User: The target is the major tail protein.

Target sequence: MAKVFNVYKKDGSKVLTEVTSPAKITGLLADKTYPKGEFQVSAIEEGKAESEKVDIPEFKTQALIVDPPVEPSETA

Starting nanobody, numbered sequentially: EVQLVESGGGLVQAGESLRLSCAASGSLGFILEMGWYRQPPGKQREGVAAIDFFGSTDYAESVKGRFAISKANAKNTVYLQMNSLRPEDTAVYYCKVDDILSDYWGQGTQVTVSS

Backbone model:
């Protein structure tokens, strides 16, 4: 309630609206490099106007964790 | 993978100072906020200080004027300068890093203030 964040895509659309920390972007593709400025973040502190947007620098999402098949439950 | 390395805790006498450090490394996306929490003996963990990516700081009322949080962005490191320590500041101090992809906690460092 004291501080929330907005996360935007570079086209101006919001992907997270007024979320508290921790503010985690979801729905990203695994093992993908997102360039600087693809997402932008701002903060709103209680009683203050929304800050200027800051480009999120280039980052890479974690690769998918592929569990091995659960062998005892699938086959003999 | 992300690692938080805490340092700077220890045993001191009332009125003395300590400086805690917490360095984050690994697969971070973008650190939104870094901070310190503490858990006094037999009590719940409580927030102590935080600094966001704009440099805006926030402090628990009990530490205002005595503690100062700062960061070194090039090192992904947050510091807590603890001045005028009191016995009630005795706790395990935890670093927390809120990254755009996930949040992370340090293992904790003991600070003990004797009278």
């Amino acid at each position: 309630m004291a501080k929330v964040f907005n996360v935007y895509k570079k086209d101006g659309s919001k992907v997270l609206t007024e979320v508290t920390s921790p503010a985690k972007i979801t729905g990203l593709l695994a093992d993908k490099t997102y360039p600087k400025g693809e997402f932008q973040v701002s903060a709103i502190e209680e009683g203050k106007a929304e800050s200027e947007k800051v480009d999120i620098p280039e980052f890479k999402t974690q690769a998918l964790i592929v569990d091995p098949p659960v062998e005892p439950s699938e086959t003999a | 993978e992300v690692q938080l390395v805490e340092s700077g805790g220890g045993l001191v006498q009332a009125g003395e100072s300590l400086r805690l450090s917490c360095a984050a490394s690994g697969s971070l996306g973008f650190i939104l906020e870094m901070g310190w929490y503490r858990q006094p003996p037999g009590k719940q963990r409580e927030g102590v200080a935080a600094i966001d990516f704009f440099g805006s700081t926030d402090y628990a009322e009990s530490v205002k004027g005595r503690f100062a949080i700062s960061k070194a962005n090039a090192k992904n490191t947050v510091y807590l300068q603890m001045n005028s320590l009191r016995p009630e500041d005795t706790a395990v101090y935890y670093c927390k890093v809120d990254d755009i992809l996930s949040d992370y906690w340090g293992q904790g460092t003991q600070v003990t203030v004797s009278s």

Advisor: All structures and outcomes here are computed predictions, so real binding may differ.

User: The first variant combines S56P in the binder's CDR2 with L101G in CDR3. The starting design has no reliable placement on the target, so neither old residue has known contacts. What happens?

Advisor: The variant is less likely to bind, by the model. It also lacks a reliable placement, and the two effects can't be separated.

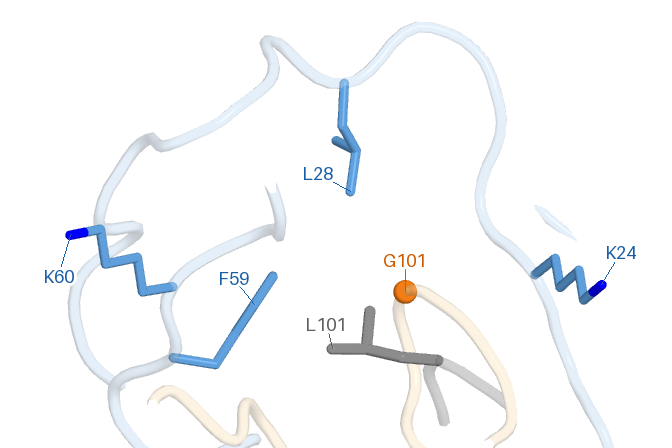
L101G near target Lys24, Leu28, Phe59 and Lys60, with the old side chain gray, the new one orange and target residues blue. Here and below, any dashes link polar atoms that lie close in one sampled model; the text follows the consensus of the predictions, so the two can differ.

User: What about L101P alone, at that same CDR3 leucine?

Advisor: The modelled interaction gets weaker. Proline restricts the backbone, which may not suit this loop, but there is no dependable pose to confirm that.

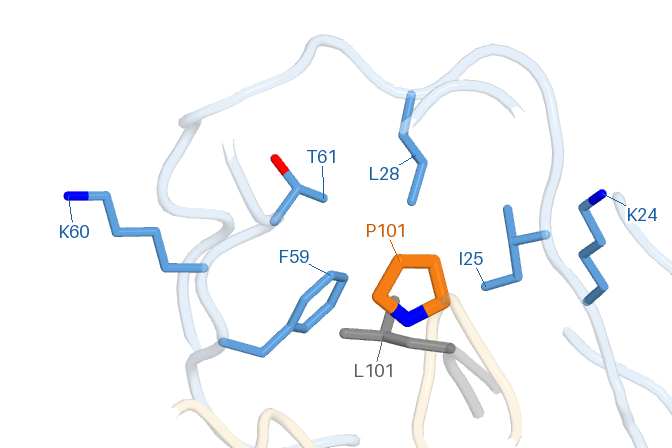
L101P with target Lys24, Ile25, Leu28 and Phe59.

User: D99E lengthens a CDR3 acid whose contacts are also unknown. How does it fare?

Advisor: Binding becomes less likely, by the model. The placement stays uncertain, so contacts offer no explanation.

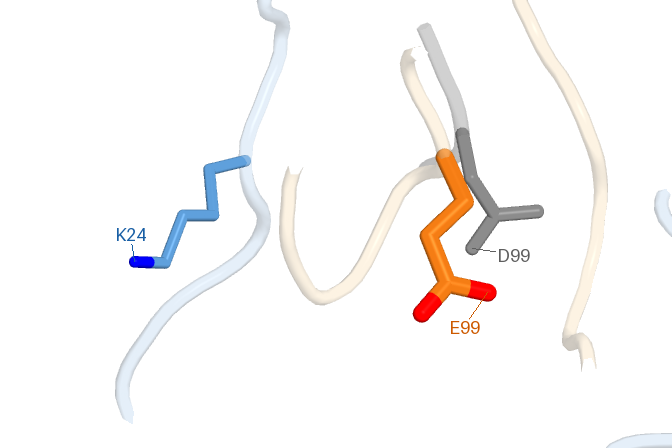
D99E beside target Lys24.

User: And F54L, at a CDR2 phenylalanine with no established partners?

Advisor: The modelled interaction gets stronger, and this becomes the baseline. The binder now has a defined pose, with Leu54 just grazing target Ala43, Ser51 and Val54. Perhaps the smaller side chain lets the loop settle.

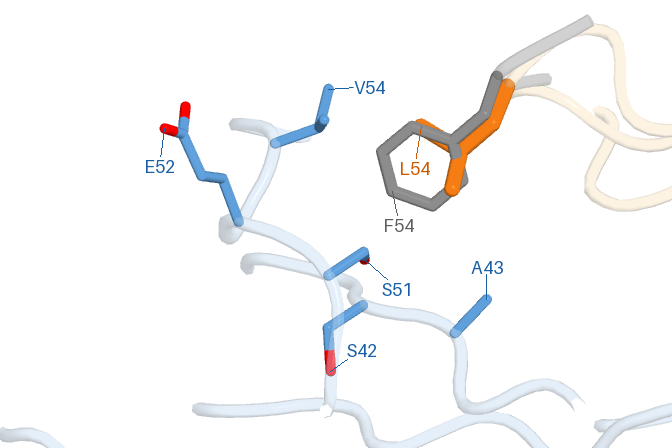
F54L with target Ala43, Ser51 and Val54.

User: Binder Glu33 in CDR1 hydrogen-bonds to target Ser21. What does E33K do?

Advisor: It weakens the modelled interaction. Lys33 finds no lasting partner, and binder Ile100 shifts from target Phe59 to Val7. Losing the hydrogen-bond acceptor probably contributes.

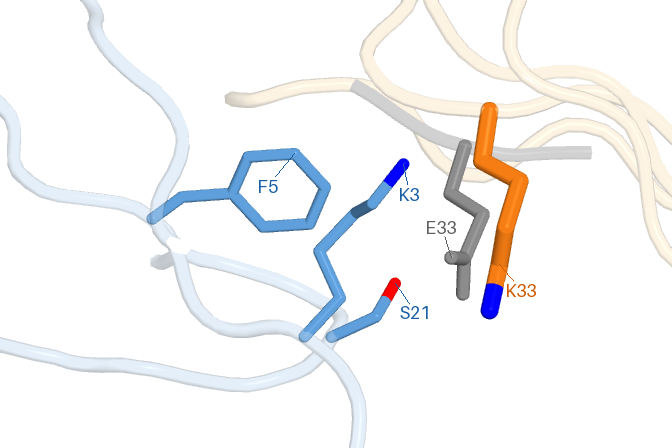
E33K with target Lys3, Phe5 and Ser21.

User: Binder Leu101 rests against target Phe59. How does L101I compare?

Advisor: This variant is less likely to bind, by the model. Ile101 still meets Phe59, but binder Ser27 stops packing against target Gln62. Branching nearer the backbone may shift the fit.

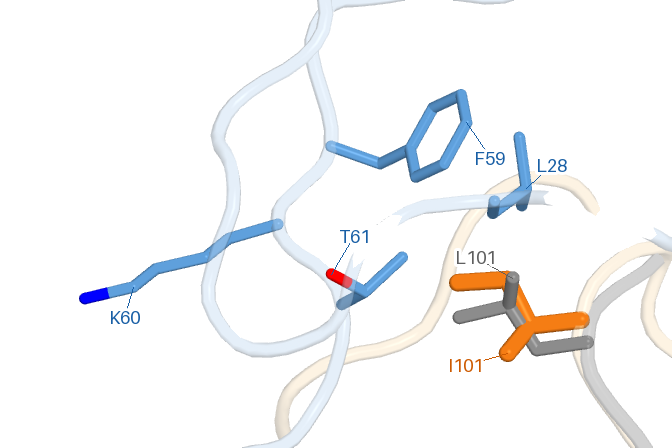
L101I with target Leu28, Phe59 and Lys60.

User: Binder Gly29 in CDR1 only brushes target Ile56 and Phe59. What comes of G29A?

Advisor: The modelled interaction is about the same, so the baseline stays. Ala29 packs against Phe59, binder Asp52 reaches target Phe5, and binder Ser56 hydrogen-bonds to target Lys3. The loss of binder Ser27's packing against target Gln62 may offset these gains.

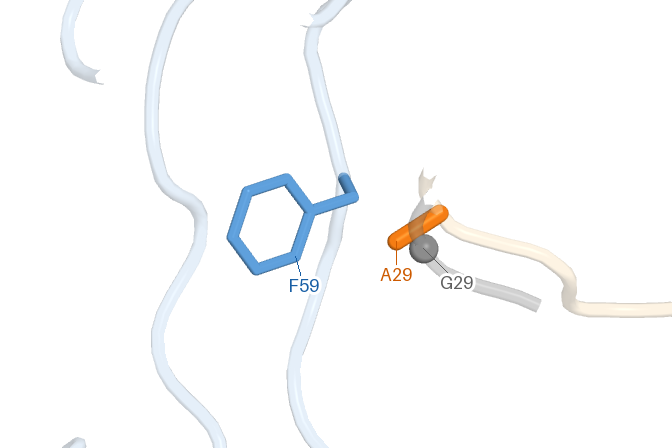
G29A beside target Phe59.

User: Back at binder Glu33, with its hydrogen bond to target Ser21, what about E33P?

Advisor: The variant is far less likely to bind, by the model, and no longer has a reliable pose. Proline removes the acid and a backbone NH, so it may also distort the base of CDR1.

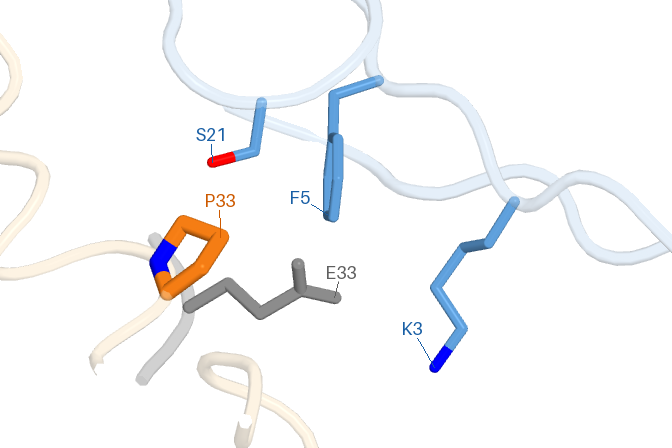
E33P with target Lys3, Phe5 and Ser21.

User: Binder Leu32 in CDR1 lies against target Ala23 and Val41, while binder Ser102 in CDR3 skims target Lys24. What happens with L32I and S102G together?

Advisor: The modelled interaction gets stronger, and both replacements join the baseline. Ile32 keeps those partners and adds target Phe5, while Gly102 still skims Lys24. Binder Asp52 gains packing against Phe5, and binder Ser56 a hydrogen bond to target Lys3. Fuller hydrophobic packing could explain it, but neither replacement can be credited alone.

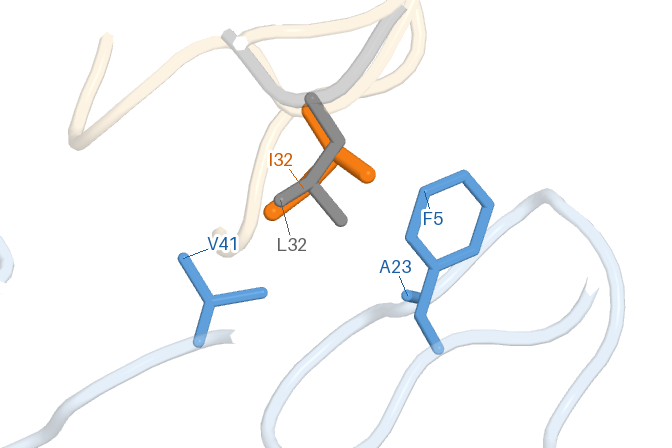
L32I with target Phe5, Ala23 and Val41.

User: Binder Phe53 in CDR2 covers target Phe5, Val41, Ser42, Ala43 and Val54. How does F53V do?

Advisor: By the model, it is less likely to bind. Val53 reaches only Val41, and binder Phe30 and Ile32 lose target Val41 and Ala23, respectively. Valine seems too small for this patch, and a new salt bridge from binder Glu33 to target Lys3 doesn't compensate.

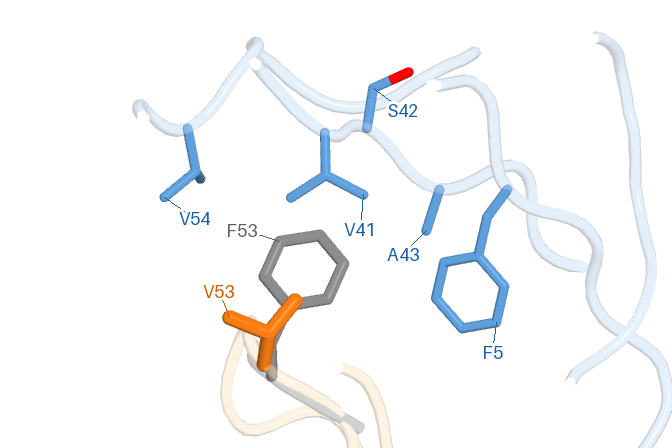
F53V with target Phe5, Val41, Ala43 and Val54.

User: And F53W, putting a larger ring on that patch?

Advisor: The modelled interaction gets much weaker. Trp53 keeps the other partners but misses target Val41. Binder Ile32 loses target Ala23 and Val41, and binder Ser27 its hydrogen bond to target Gln62. The bulkier ring probably pushes CDR1 out of position.

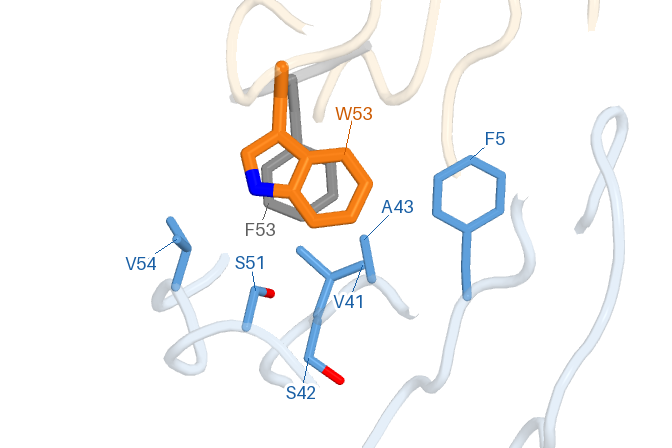
F53W with target Phe5, Val41, Ser42, Ala43 and Val54.

User: Binder Phe30 in CDR1 sits against target Val41, Ile56 and Pro57. What follows from F30S?

Advisor: Binding is far less likely, by the model. Ser30 retains only Ile56, and binder Ser56 loses its hydrogen bond to target Lys3. A small polar group presumably leaves this nonpolar surface poorly covered.

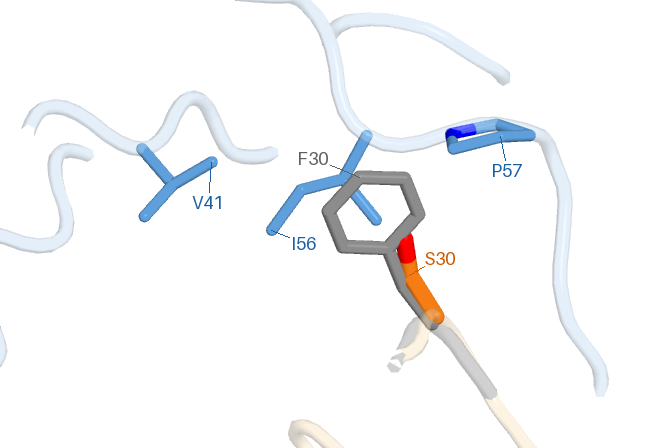
F30S with target Val41, Ile56 and Pro57.

User: What does F30L do at the same site?

Advisor: The modelled interaction weakens, though less than with serine. Leu30 holds target Ile56 and Pro57 but not Val41, and binder Ile100 leaves target Phe59. Leucine has suitable chemistry but apparently lacks the ring's reach.

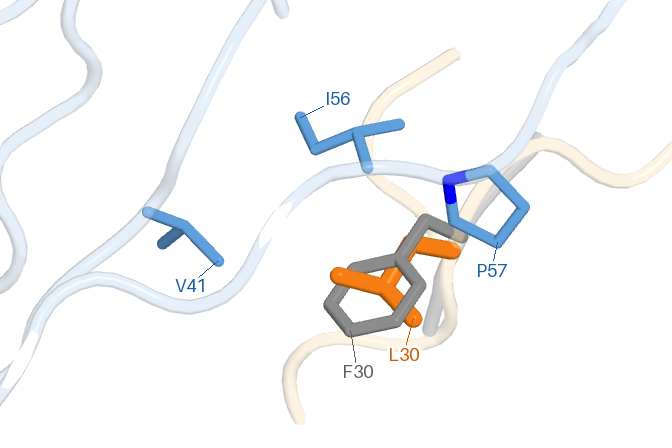
F30L with target Val41, Ile56 and Pro57.

User: Binder Glu33 still hydrogen-bonds to target Ser21, and binder Asp58 in CDR2 has no consistent partner. What about E33K with D58E?

Advisor: The pair is less likely to bind, by the model. Lys33 merely brushes Ser21, and Glu58 hardly meets target Lys3. Binder Asp52 is no longer close to the like-charged target Glu45, but that seems insufficient relief. The result fits E33K alone, leaving D58E's share unclear.

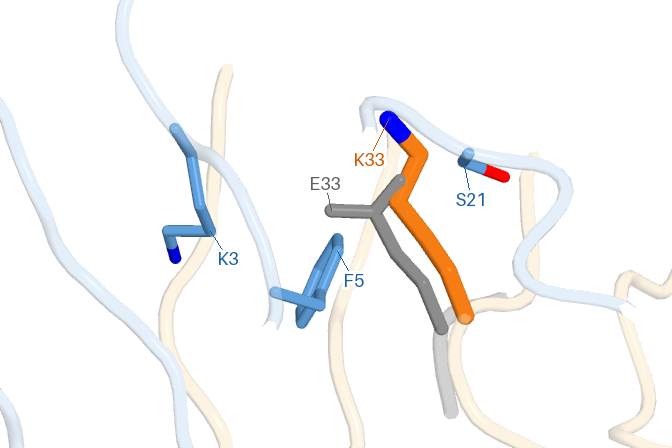
E33K with target Lys3, Phe5 and Ser21.

User: Binder Asp98 in CDR3 hydrogen-bonds to target Ser21 and leans on Pro22. What is the effect of D98F?

Advisor: The modelled interaction gets much stronger, making this the baseline. Phe98 spreads over target Phe5, Thr20, Ser21 and Ala23. Binder Lys96 and Asp103 now hydrogen-bond to Ser21, and Asp103 also to the Ala23 backbone, although binder Ile32 loses target Ala23 and Val41. The ring likely buries nonpolar surface while its neighbors take over the polar role.

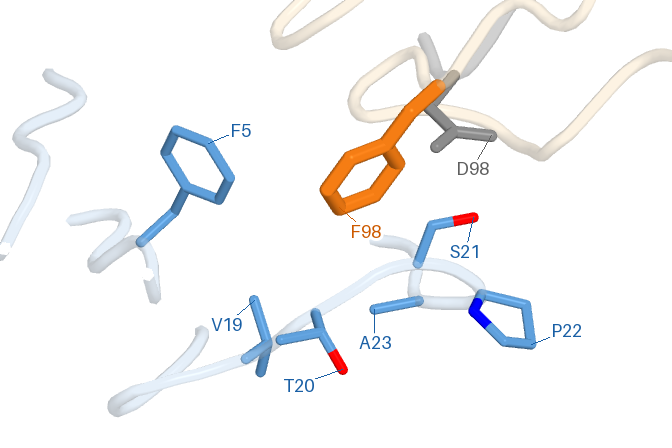
D98F with target Phe5, Thr20, Ser21, Pro22 and Ala23.

User: Binder Phe53 still spans the target patch from Phe5 to Val41, Ser42, Ala43 and Val54. How does F53A fare?

Advisor: It is much less likely to bind, by the model. Ala53 makes no sustained contact, and binder Leu54 settles against target Ala43. That apparently can't replace the ring's broad coverage.

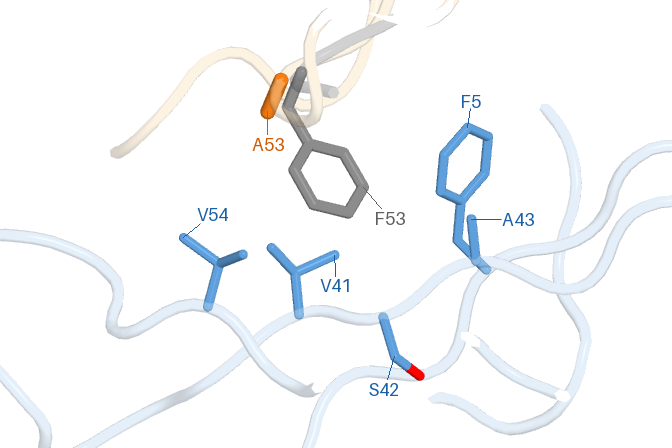
F53A with target Phe5, Val41, Ser42, Ala43 and Val54.

User: What about G29Y, where the binder's glycine lightly touches target Ile56 and Phe59?

Advisor: The modelled interaction gets weaker. Tyr29 packs against Phe59, while binder Leu101 moves from there to target Ile25 and Leu28. Binder Asp58 also loses a salt bridge it has in this baseline, to target Lys3. Since alanine is tolerated, tyrosine's bulk may be competing with Leu101.

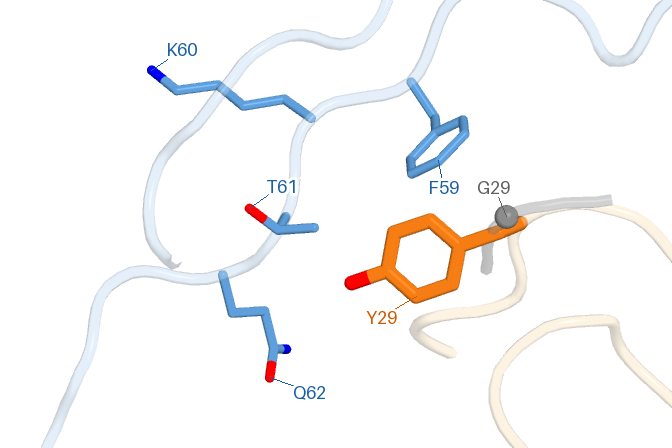
G29Y with target Phe59, Lys60, Thr61 and Gln62.

User: Binder Asp52 and Asp58 in CDR2 both form salt bridges with target Lys3. Asp52 also packs against Lys3 and Phe5, close to the target's Glu45. What do D52V and D58N do together?

Advisor: They make binding far less likely, by the model. Val52 keeps the packing and Asn58 grazes Lys3, but both salt bridges vanish, as does binder Asp103's hydrogen bond to the target Ala23 backbone. The lost attraction probably outweighs any relief near Glu45, though the replacements can't be judged separately.

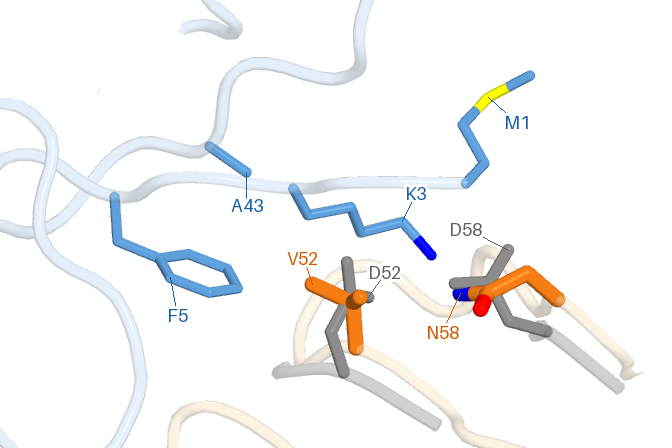
D52V and D58N with target Lys3, Phe5 and Ala43.

User: Binder Phe98 lies across target Phe5, Thr20, Ser21 and Ala23. What happens with F98E?

Advisor: The modelled interaction becomes much weaker. Glu98 keeps only Ser21. Binder Ile32 regains target Val41, but binder Asp58 loses its salt bridge to target Lys3, and binder Asp103 its bond to the Ala23 backbone. Like aspartate, glutamate seems poorly suited to covering this surface.

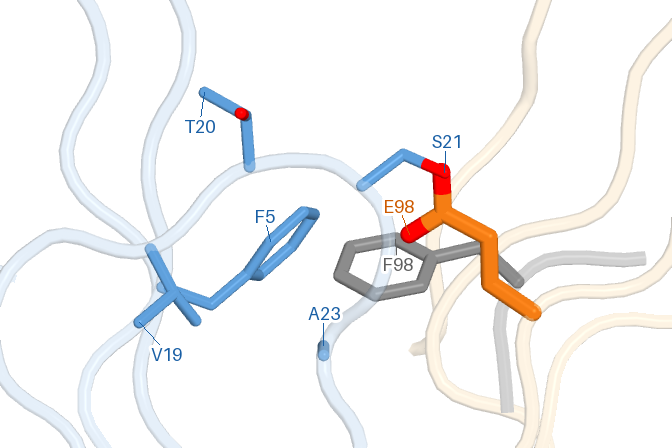
F98E with target Phe5, Thr20, Ser21 and Ala23.

User: Which design is best overall?

Advisor: The one carrying L32I, F54L, D98F and S102G. By the model, it is far more likely to bind than the starting design, and its interface is confidently predicted.

Final sequence: EVQLVESGGGLVQAGESLRLSCAASGSLGFIIEMGWYRQPPGKQREGVAAIDFLGSTDYAESVKGRFAISKANAKNTVYLQMNSLRPEDTAVYYCKVFDILGDYWGQGTQVTVSS

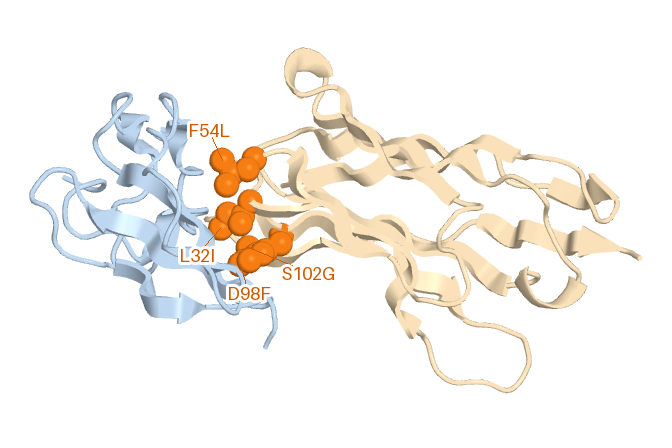
The final complex, with the target pale blue, the binder pale orange and the changed side chains as orange spheres.

User: What does this target want from a binder?

Advisor: The predictions favor phenylalanine at three binder positions: Phe30 against target Val41, Ile56 and Pro57; Phe53 across target Phe5, the Val41 to Ala43 strand and Val54; and Phe98 over target Phe5, Thr20, Ser21 and Ala23. Binder Ile32 and Glu33 also pack against Phe5, while the aliphatic binder residues Ile100 and Leu101 cover target Phe59.

Around this core, they favor acidic binder residues at 52 and 58 facing target Lys3, and hydrogen-bonding side chains such as binder Lys96 and Asp103 at target Ser21 and binder Ser27 at target Gln62. Leucine is preferred to phenylalanine at binder position 54.

On the binder, the predictions argue against smaller side chains at 30 or 53, tryptophan at 53, acids at 98, tyrosine at 29, lysine or proline at 33, and isoleucine or proline at 101.